# Designing an antibody against a Filimonas DUF4907 protein

The site on this DUF4907 domain-containing protein from Filimonas poses a problem of mixed chemistry. Its strands and loops expose nonpolar side chains, backbone groups available for hydrogen bonding, and charges of both signs, sometimes side by side. A binder has to cover the nonpolar patches without burying polar groups that then lack a partner.

Target sequence: MLLAVVSCKEQKKKESPDDLLPIELKLVQLGEGQWGYDIYVDHKMYIKQDRIPAVSGLHAFVSKEEAEKTGKLVVEKIKKGQVPALSKAEIQQLNITIK

Starting antibody Fv: VH: QVQLVESGGGVVQPGGSLRLSCAASGFDFDSFFMHWVRQVPGKGLEWVAIIWPTGRVKYYADSVQGRFTISRDNSKKTLFLRMNSLRAEDTAVYYCAKFDYGSDYRMYWGQGTLVTVSS VL: DIQMTQSPSTLSASVGDRVTITCRASQGVDIHLAWYQQKPGKAPKLLIYKADELESGVPSRFSGSGSGTEFTLTITSLQPEDFATYYCQQSLDLLTFGQGTKVEIK

Computed backbone of the complex, before any changes:
């Protein structure tokens, strides 16, 4: 009769490639001197950001560079499995212009 | 228009199991973080679980960890909550919720479905 | 986890009164705070988001203030339809809710 030998014992299951999922940060010009970003994970949109997070009111990023450094911080949170909310302290540490 | 319609609630005995569904329409379901929030009748709101858009990352409240499983089927635009080892304290209205972690930090709610755990 | 504590738990008031409800976070939540109104048998209704921004269609007698750890919802002239339960909710780290404040007719 058939002989089947199964001795595969996994002490820990490798999680799906969350830390290896492709993440794309796209900078978006919303108007003159107005910037935002879109973040995609595995080619699906996770974040559409058209204003500076963690501040009151409707303030777009004033430059591509400020949008980019903010978006990169959100990408790092996503890679760590953290909810992608930003604090005021984090925005202040990035020296983001609030007009 | 965002619509979230929960179903699958009912009466179940302690130790039993139940699966809730939430049908979503009016938005790109695949792109959003989804939550379950519950409310014991006459009491406050309690967050239960979150699932990320891909379905790979999930977090649970301590009160349900190990007993409940959140999942999603993006092709059917449906969120699920499988509840095992149900207890009397799990009796609540269960809400499906969409949360925008982008610009507005606003939450959209379904109408809820009642789960009653009693002998 | 960030715990949210509301006070008072119950408040008796008359039509026309100024009502103030307080929400305290165990850790700073910046402006990531919302206020909801809930009537029996209904899902919560958003009133205020980002601590002080009024949701569309909500009467101007409602206002929110505060940041960090201390937040206040104010109704400047209570109306009959405002008798309800009110909840605060933080969204900086997952979601957590205050235990609610029931506003009752005196």

All structures and binding outcomes here are computational predictions, presumably reasonable guesses but not measured results. Binder residues carry the label VH or VL, and numbering runs sequentially along each chain rather than following an antibody scheme.

In the starting model, VH CDR-H1 and CDR-H2 gather around target Tyr46 and the loop from Gly81 to Pro84. CDR-H3 reaches target Gln49, Asp50 and Arg51, while VL meets target Ala54 to Gly57 and Leu86 to Lys88.

Round 1. Mutating VH Trp52 to Phe, in CDR-H2, likely favors complex formation. The tryptophan lies against target Tyr46, Ile78, Gly81 and Gln82, whereas the phenylalanine keeps Gly81 and Gln82 and trades the others for Val83. Nearby, VH Arg56 gains contact with target Pro17, and VH Thr54 loses its hydrogen bond to target Tyr46. The smaller ring may sit more comfortably along the target loop. Phe52 is carried forward.

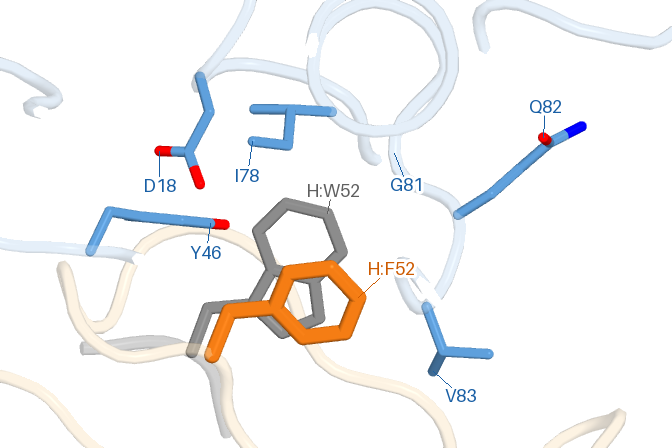
VH Trp52 to Phe beside target Tyr46, Ile78 and Gly81 to Val83, with the old side chain gray, the new one orange and target residues blue. In every panel, a dashed line is a polar contact in that particular model; the text counts only contacts that most of the models share.

Round 2. Per the model, changing VH Val57 to Thr moves binding downward relative to the best design so far. This CDR-H2 valine rests on target Pro17 and Asp18, while threonine only grazes the target around Ser16 to Asp18 and Gly81. Threonine is similar in shape but has a hydroxyl in place of a methyl, so the cost may reflect lost nonpolar contact. Valine stays.

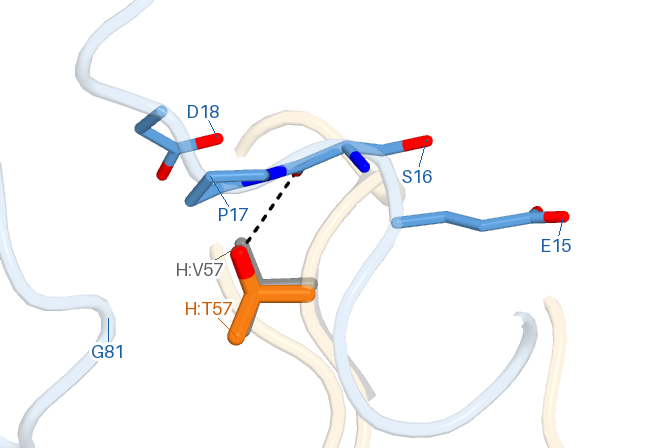
VH Val57 to Thr near target Glu15 to Asp18 and Gly81.

Round 3. Introduced into CDR-H3, VH Ser103 to Lys is a predicted setback for binding. Serine hydrogen-bonds to target Gln49 and Asp50 and to the backbone of Asp50 and Arg51. Lysine replaces these bonds with a salt bridge to Asp50, but it also brings its positive charge close to Arg51. A salt bridge apparently does not repay the lost hydrogen bonds when a like charge sits next door. The serine is kept.

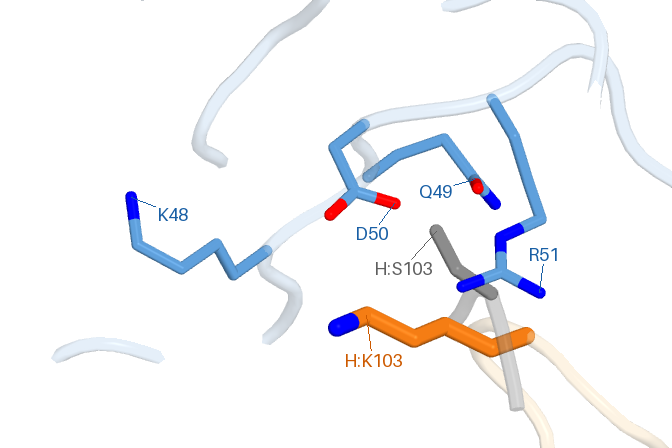
VH Ser103 to Lys with target Lys48, Gln49, Asp50 and Arg51.

Round 4. Replacing VH Pro53 with Leu likely disfavors complex formation strongly. The proline, in CDR-H2, sits against target Tyr46. With leucine the model finds no reliable arrangement of the complex, so there are no new contacts to read. Proline restricts the backbone, and a larger, more flexible residue might loosen the loop or crowd the tyrosine. The mutation is dropped.

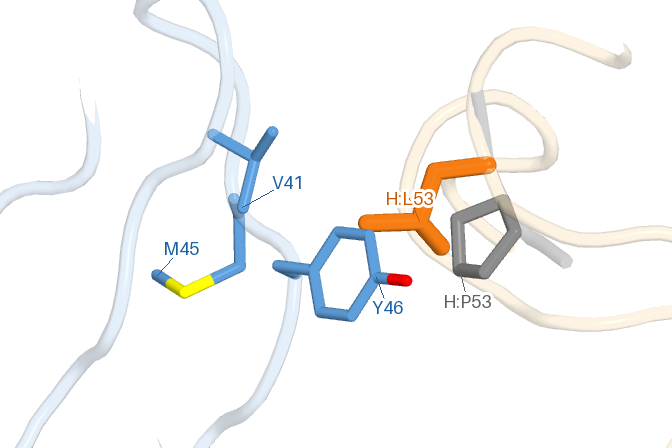
VH Pro53 to Leu, with the variant overlaid on the earlier design's pose, near target Val41, Met45 and Tyr46.

Round 5. Modelled binding moves upward when VL Ile31 is changed to Asp in CDR-L1. Isoleucine touches target Ala54 and Val55, and aspartate retains only Ala54. Meanwhile VL Lys50 no longer sits near the like charge of target Arg51 and gains a hydrogen bond to the target Val55 backbone, and both it and VL Glu53 meet target Leu58. Hydrogen bonds from VH Ser103 to the target Asp50 side chain and from VL Glu53 to the target Gly57 backbone are lost. The benefit may therefore be indirect, arising from the rearranged neighbors. Asp31 joins the best design so far.

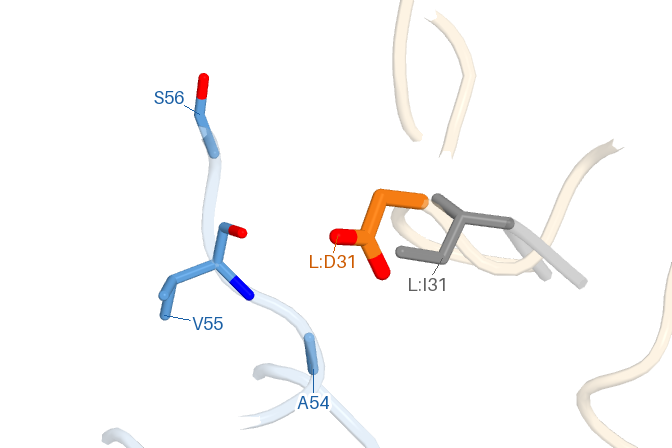
VL Ile31 to Asp beside target Ala54, Val55 and Ser56.

Round 6. Introduced together, VH Arg56 to Trp, VH Tyr59 to Val and VL Ser91 to Leu are a large predicted setback. Beforehand, in CDR-H2, Arg56 leans on target Leu21 and Tyr59 hydrogen-bonds to the target Gly81 backbone, while Ser91 in CDR-L3 just brushes target Ala85. The variant cannot be placed on the target with confidence. Valine cannot supply the tyrosine's hydrogen bond, and the other mutations add bulk, but no single one can be blamed. All three are discarded.

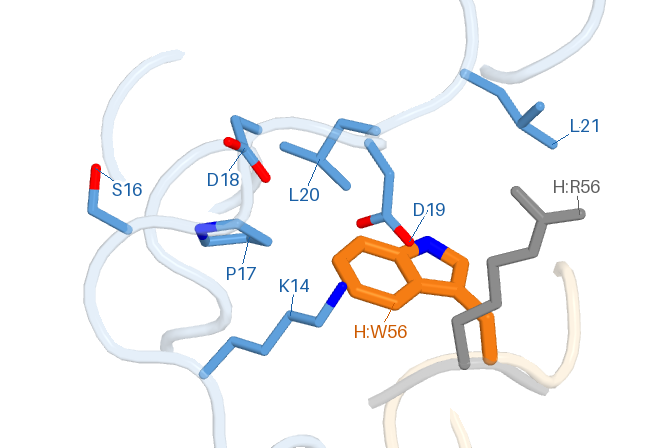
VH Arg56 to Trp beside the target stretch from Lys14 to Leu21.

Round 7. VH Thr54 to Ala likely disfavors complex formation. In the best design so far, this CDR-H2 threonine hydrogen-bonds to target Asp18 and touches Asp18, Leu21 and Tyr46. Alanine is left with a hydrogen bond from its own backbone to target Tyr46. Threonine offers both a hydroxyl and a methyl, which plausibly suits a spot where acidic and nonpolar residues meet. It is retained.

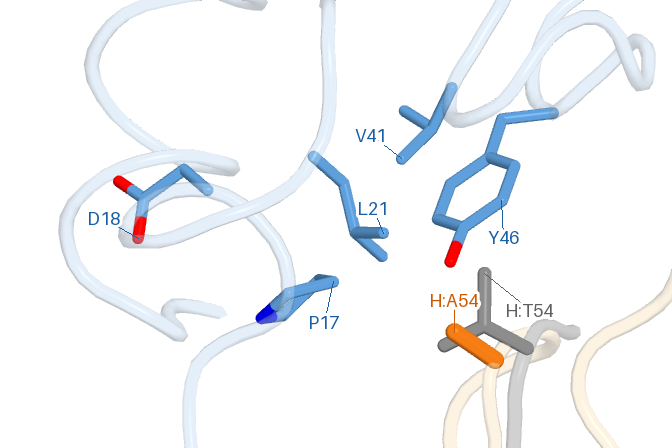
VH Thr54 to Ala among target Pro17, Asp18, Leu21, Val41 and Tyr46.

Round 8. Per the model, VH Val57 to Thr, now made with VL Asp31 present, moves binding neither clearly up nor down. Here the valine rests on target Gly81 rather than Pro17 and Asp18, and threonine again makes only glancing contacts. The valine may simply have less to lose than in round 2, a reminder that a mutation's effect can depend on the rest of the design. Valine remains.

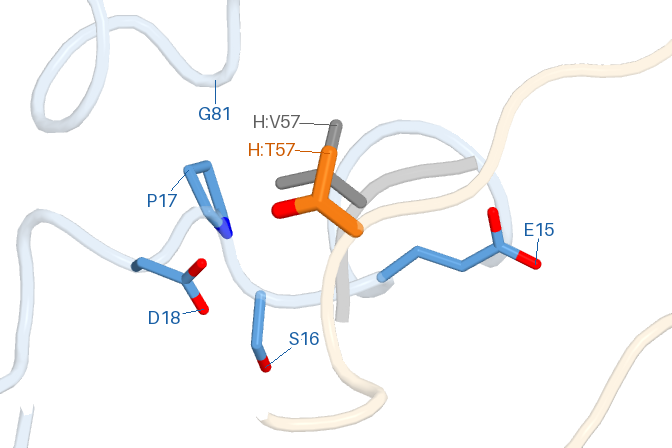
VH Val57 to Thr alongside target Glu15, Ser16, Pro17, Asp18 and Gly81.

Round 9. Introduced into CDR-H3, VH Tyr105 to Pro is expected to be roughly neutral for binding. The tyrosine touches target Pro53, while the proline makes no lasting contact with the target. VH Ser103 gains a hydrogen bond to the backbone of target Lys48 and loses one to that of Arg51. Either the ring contributes little or this shift compensates for it. The mutation is not adopted.

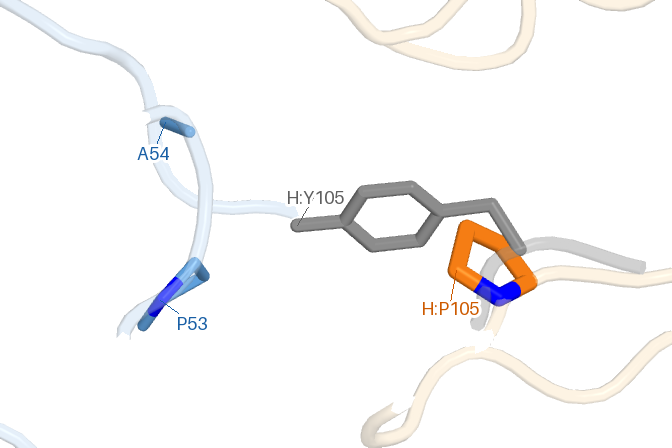
VH Tyr105 to Pro near target Pro53 and Ala54.

Round 10. Combining VH Tyr101 to Val, VH Asp104 to Glu and VL His32 to Ile likely disfavors complex formation by a wide margin. Before the change, Tyr101 in CDR-H3 covers target Val83 and Pro84, Asp104 has no persistent target partner, and His32 in CDR-L1 hydrogen-bonds to the target Leu86 backbone. Afterward no dependable binding geometry emerges. Losing both an aromatic face and a hydrogen-bonding side chain could explain this, although the effects cannot be separated. None is kept.

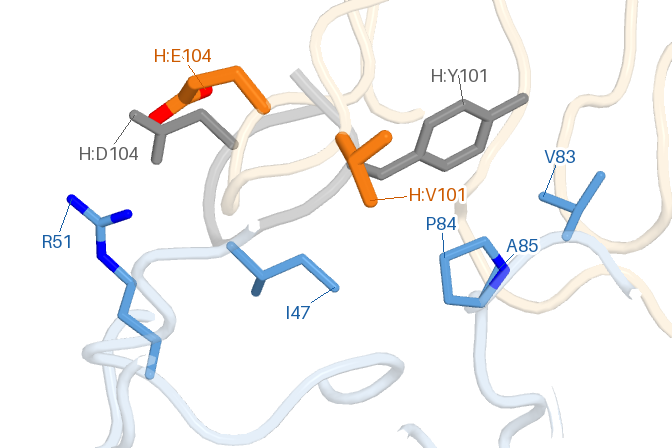
VH Tyr101 to Val and VH Asp104 to Glu with target Ile47, Arg51 and Val83 to Ala85.

Round 11. With VH Asp30 to Glu, VH Tyr101 to Phe and VH Ser103 to Phe, modelled binding moves sharply downward. In the best design so far, Asp30 in CDR-H1 forms a salt bridge with target Lys44, Tyr101 lies on target Val83 and Pro84, and Ser103 hydrogen-bonds to the backbone of target Asp50 and Arg51. The variant's placement is too uncertain to interpret. Phe103 is the most drastic substitution and a natural suspect given round 3, but it is not tested alone. The set is rejected.

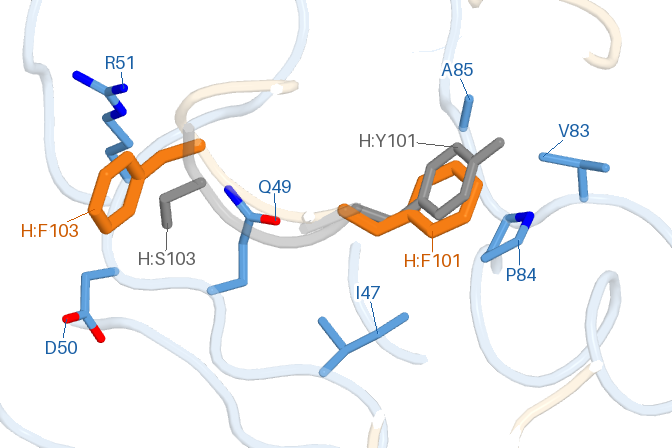
VH Ser103 to Phe and VH Tyr101 to Phe with target Ile47, Gln49 to Arg51 and Val83 to Ala85.

Round 12. Introduced into CDR-H1, VH Ser31 to Leu is a major predicted setback. Serine nestles against target Met45 and hydrogen-bonds to its backbone. Leucine contacts target Lys44 instead, and VH Thr54 loses its hydrogen bond to target Asp18. Exposed strand backbone seems to call for a small polar partner, which leucine cannot be. Serine stays.

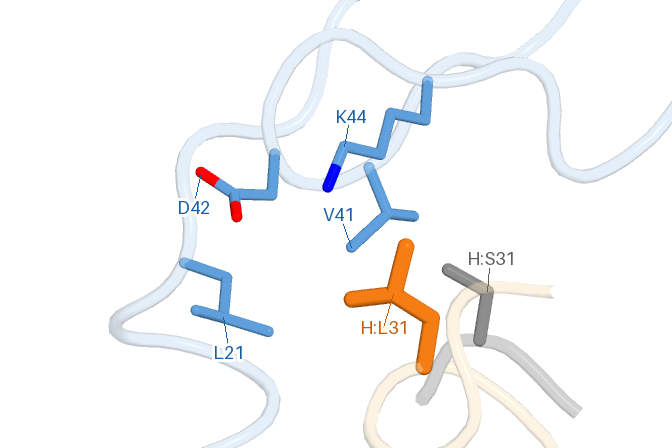
VH Ser31 to Leu, with the old binder overlaid on the new pose, near target Leu21, Val41, Asp42 and Lys44.

Round 13. VH Phe33 to Leu, also in CDR-H1, likely disfavors complex formation strongly. Both side chains touch target Tyr46 and Pro84. Elsewhere VH Ser31 gains contact with target Lys44, while VH Thr54 loses its packing against target Asp18 and VH Arg56 against target Leu21. These contacts do not readily explain so large a drop, though a flat ring may fit against tyrosine and proline better than a branched chain does. Phenylalanine is retained.

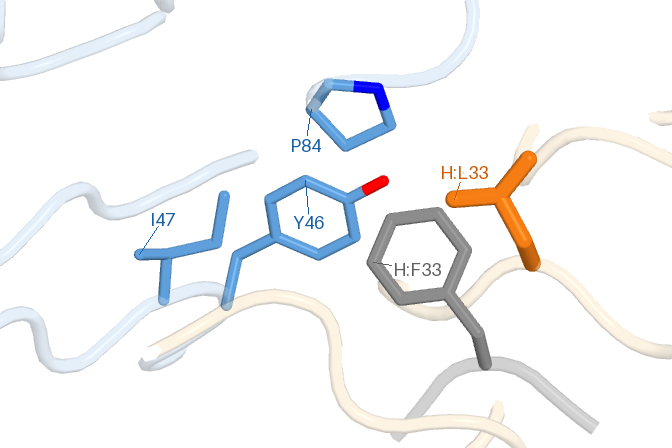
VH Phe33 to Leu with target Tyr46, Ile47 and Pro84.

Round 14. Per the model, VL Asp31 to Ile, VL His32 to Tyr and VL Ser91 to Asp together move binding upward. The restored isoleucine regains target Val55 alongside Ala54. Tyrosine keeps the histidine's hydrogen bond to the target Leu86 backbone, adds one to the target Ala54 backbone and rests against that residue. Ser91 only skims target Ala85, and Asp91 has no stable target contact. VH Thr54 also gains target Val41 and VH Ser103 regains the target Asp50 side chain, while VL Lys50 returns to the vicinity of target Arg51. Bridging two target loops with tyrosine is an appealing explanation, but the credit belongs to the set, which is carried forward and undoes the mutation of round 5.

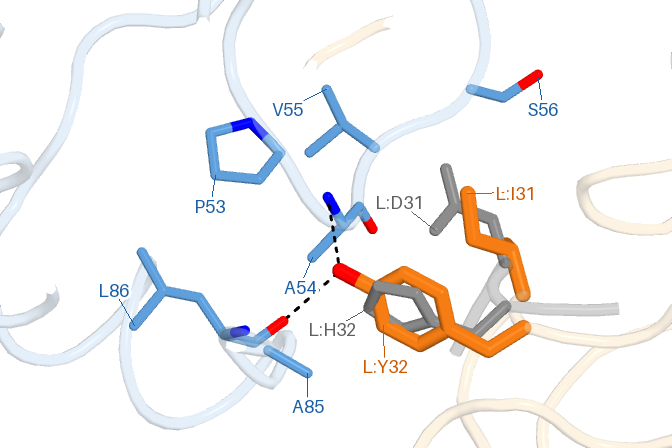
VL His32 to Tyr and VL Asp31 to Ile with target Pro53 to Ser56, Ala85 and Leu86.

Round 15. Introduced together, VH Arg56 to Asn, VL Ile31 to Val and VL Tyr32 to His are predicted to be about neutral for binding. Asn56 exchanges contact with target Leu21 for a hydrogen bond to target Asp18, and Val31 still touches target Ala54 and Val55. His32 keeps the Ala54 contact and the bond to the target Leu86 backbone, but loses the bond to the Ala54 backbone. VH Tyr105 and VL Lys50 gain hydrogen bonds to the target backbone, while VH Ser103 and VL Asp52 lose theirs to the side chains of target Asp50 and Ser56. Gains and losses may cancel, which cautions against treating Tyr32 as indispensable. The best design so far is unchanged.

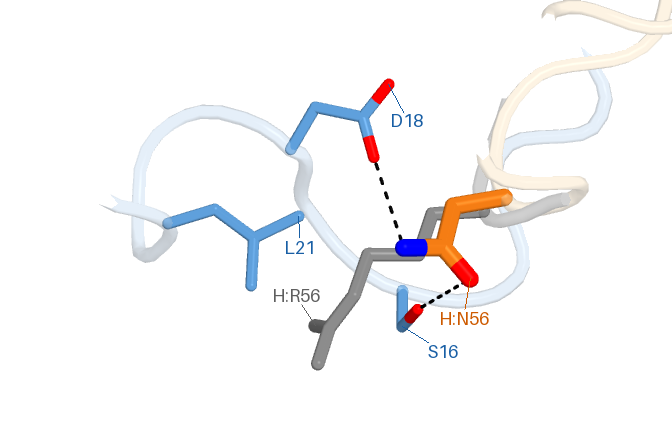
VH Arg56 to Asn near target Ser16, Asp18 and Leu21.

The best design overall comes from round 14. It differs from the start by VH Trp52 to Phe, VL His32 to Tyr and VL Ser91 to Asp. It is predicted to bind far better than the starting antibody, and the model is confident of its interface.

Final design: VH: QVQLVESGGGVVQPGGSLRLSCAASGFDFDSFFMHWVRQVPGKGLEWVAIIFPTGRVKYYADSVQGRFTISRDNSKKTLFLRMNSLRAEDTAVYYCAKFDYGSDYRMYWGQGTLVTVSS VL: DIQMTQSPSTLSASVGDRVTITCRASQGVDIYLAWYQQKPGKAPKLLIYKADELESGVPSRFSGSGSGTEFTLTITSLQPEDFATYYCQQDLDLLTFGQGTKVEIK

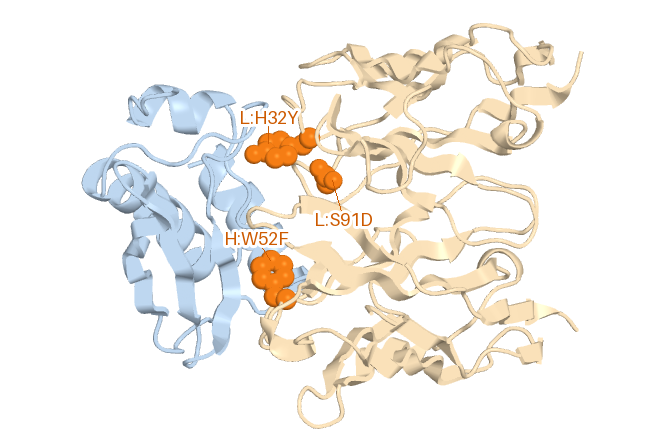
The whole final complex, with the target pale blue, the binder pale orange and side chains that differ from the start shown as orange spheres.

For this target, the predictions favor close-fitting rings over the surface formed by Tyr46 and Gly81 to Pro84: phenylalanine at VH 33 and VH 52, and proline at VH 53. VH Tyr59 and VH Tyr101 serve the same surface, though they are only ever changed in groups. At the polar spots, the predictions favor small hydroxyl-bearing residues, with VH Ser31 at the target Met45 backbone, VH Ser103 at target Gln49 to Arg51, and VH Thr54 near target Asp18 and Leu21. VH Asp30 supplies a counter-charge for target Lys44.

On the VL side, the favored designs have tyrosine or histidine at position 32 to hydrogen-bond with the target Leu86 backbone. VL 31 and VH 105 appear more tolerant, and valine is the safer choice at VH 57. The predictions argue against leucine at VH 31, 33 or 53, against trimming VH Thr54 to alanine, and against a lysine at VH 103 that reaches target Asp50 only by approaching Arg51.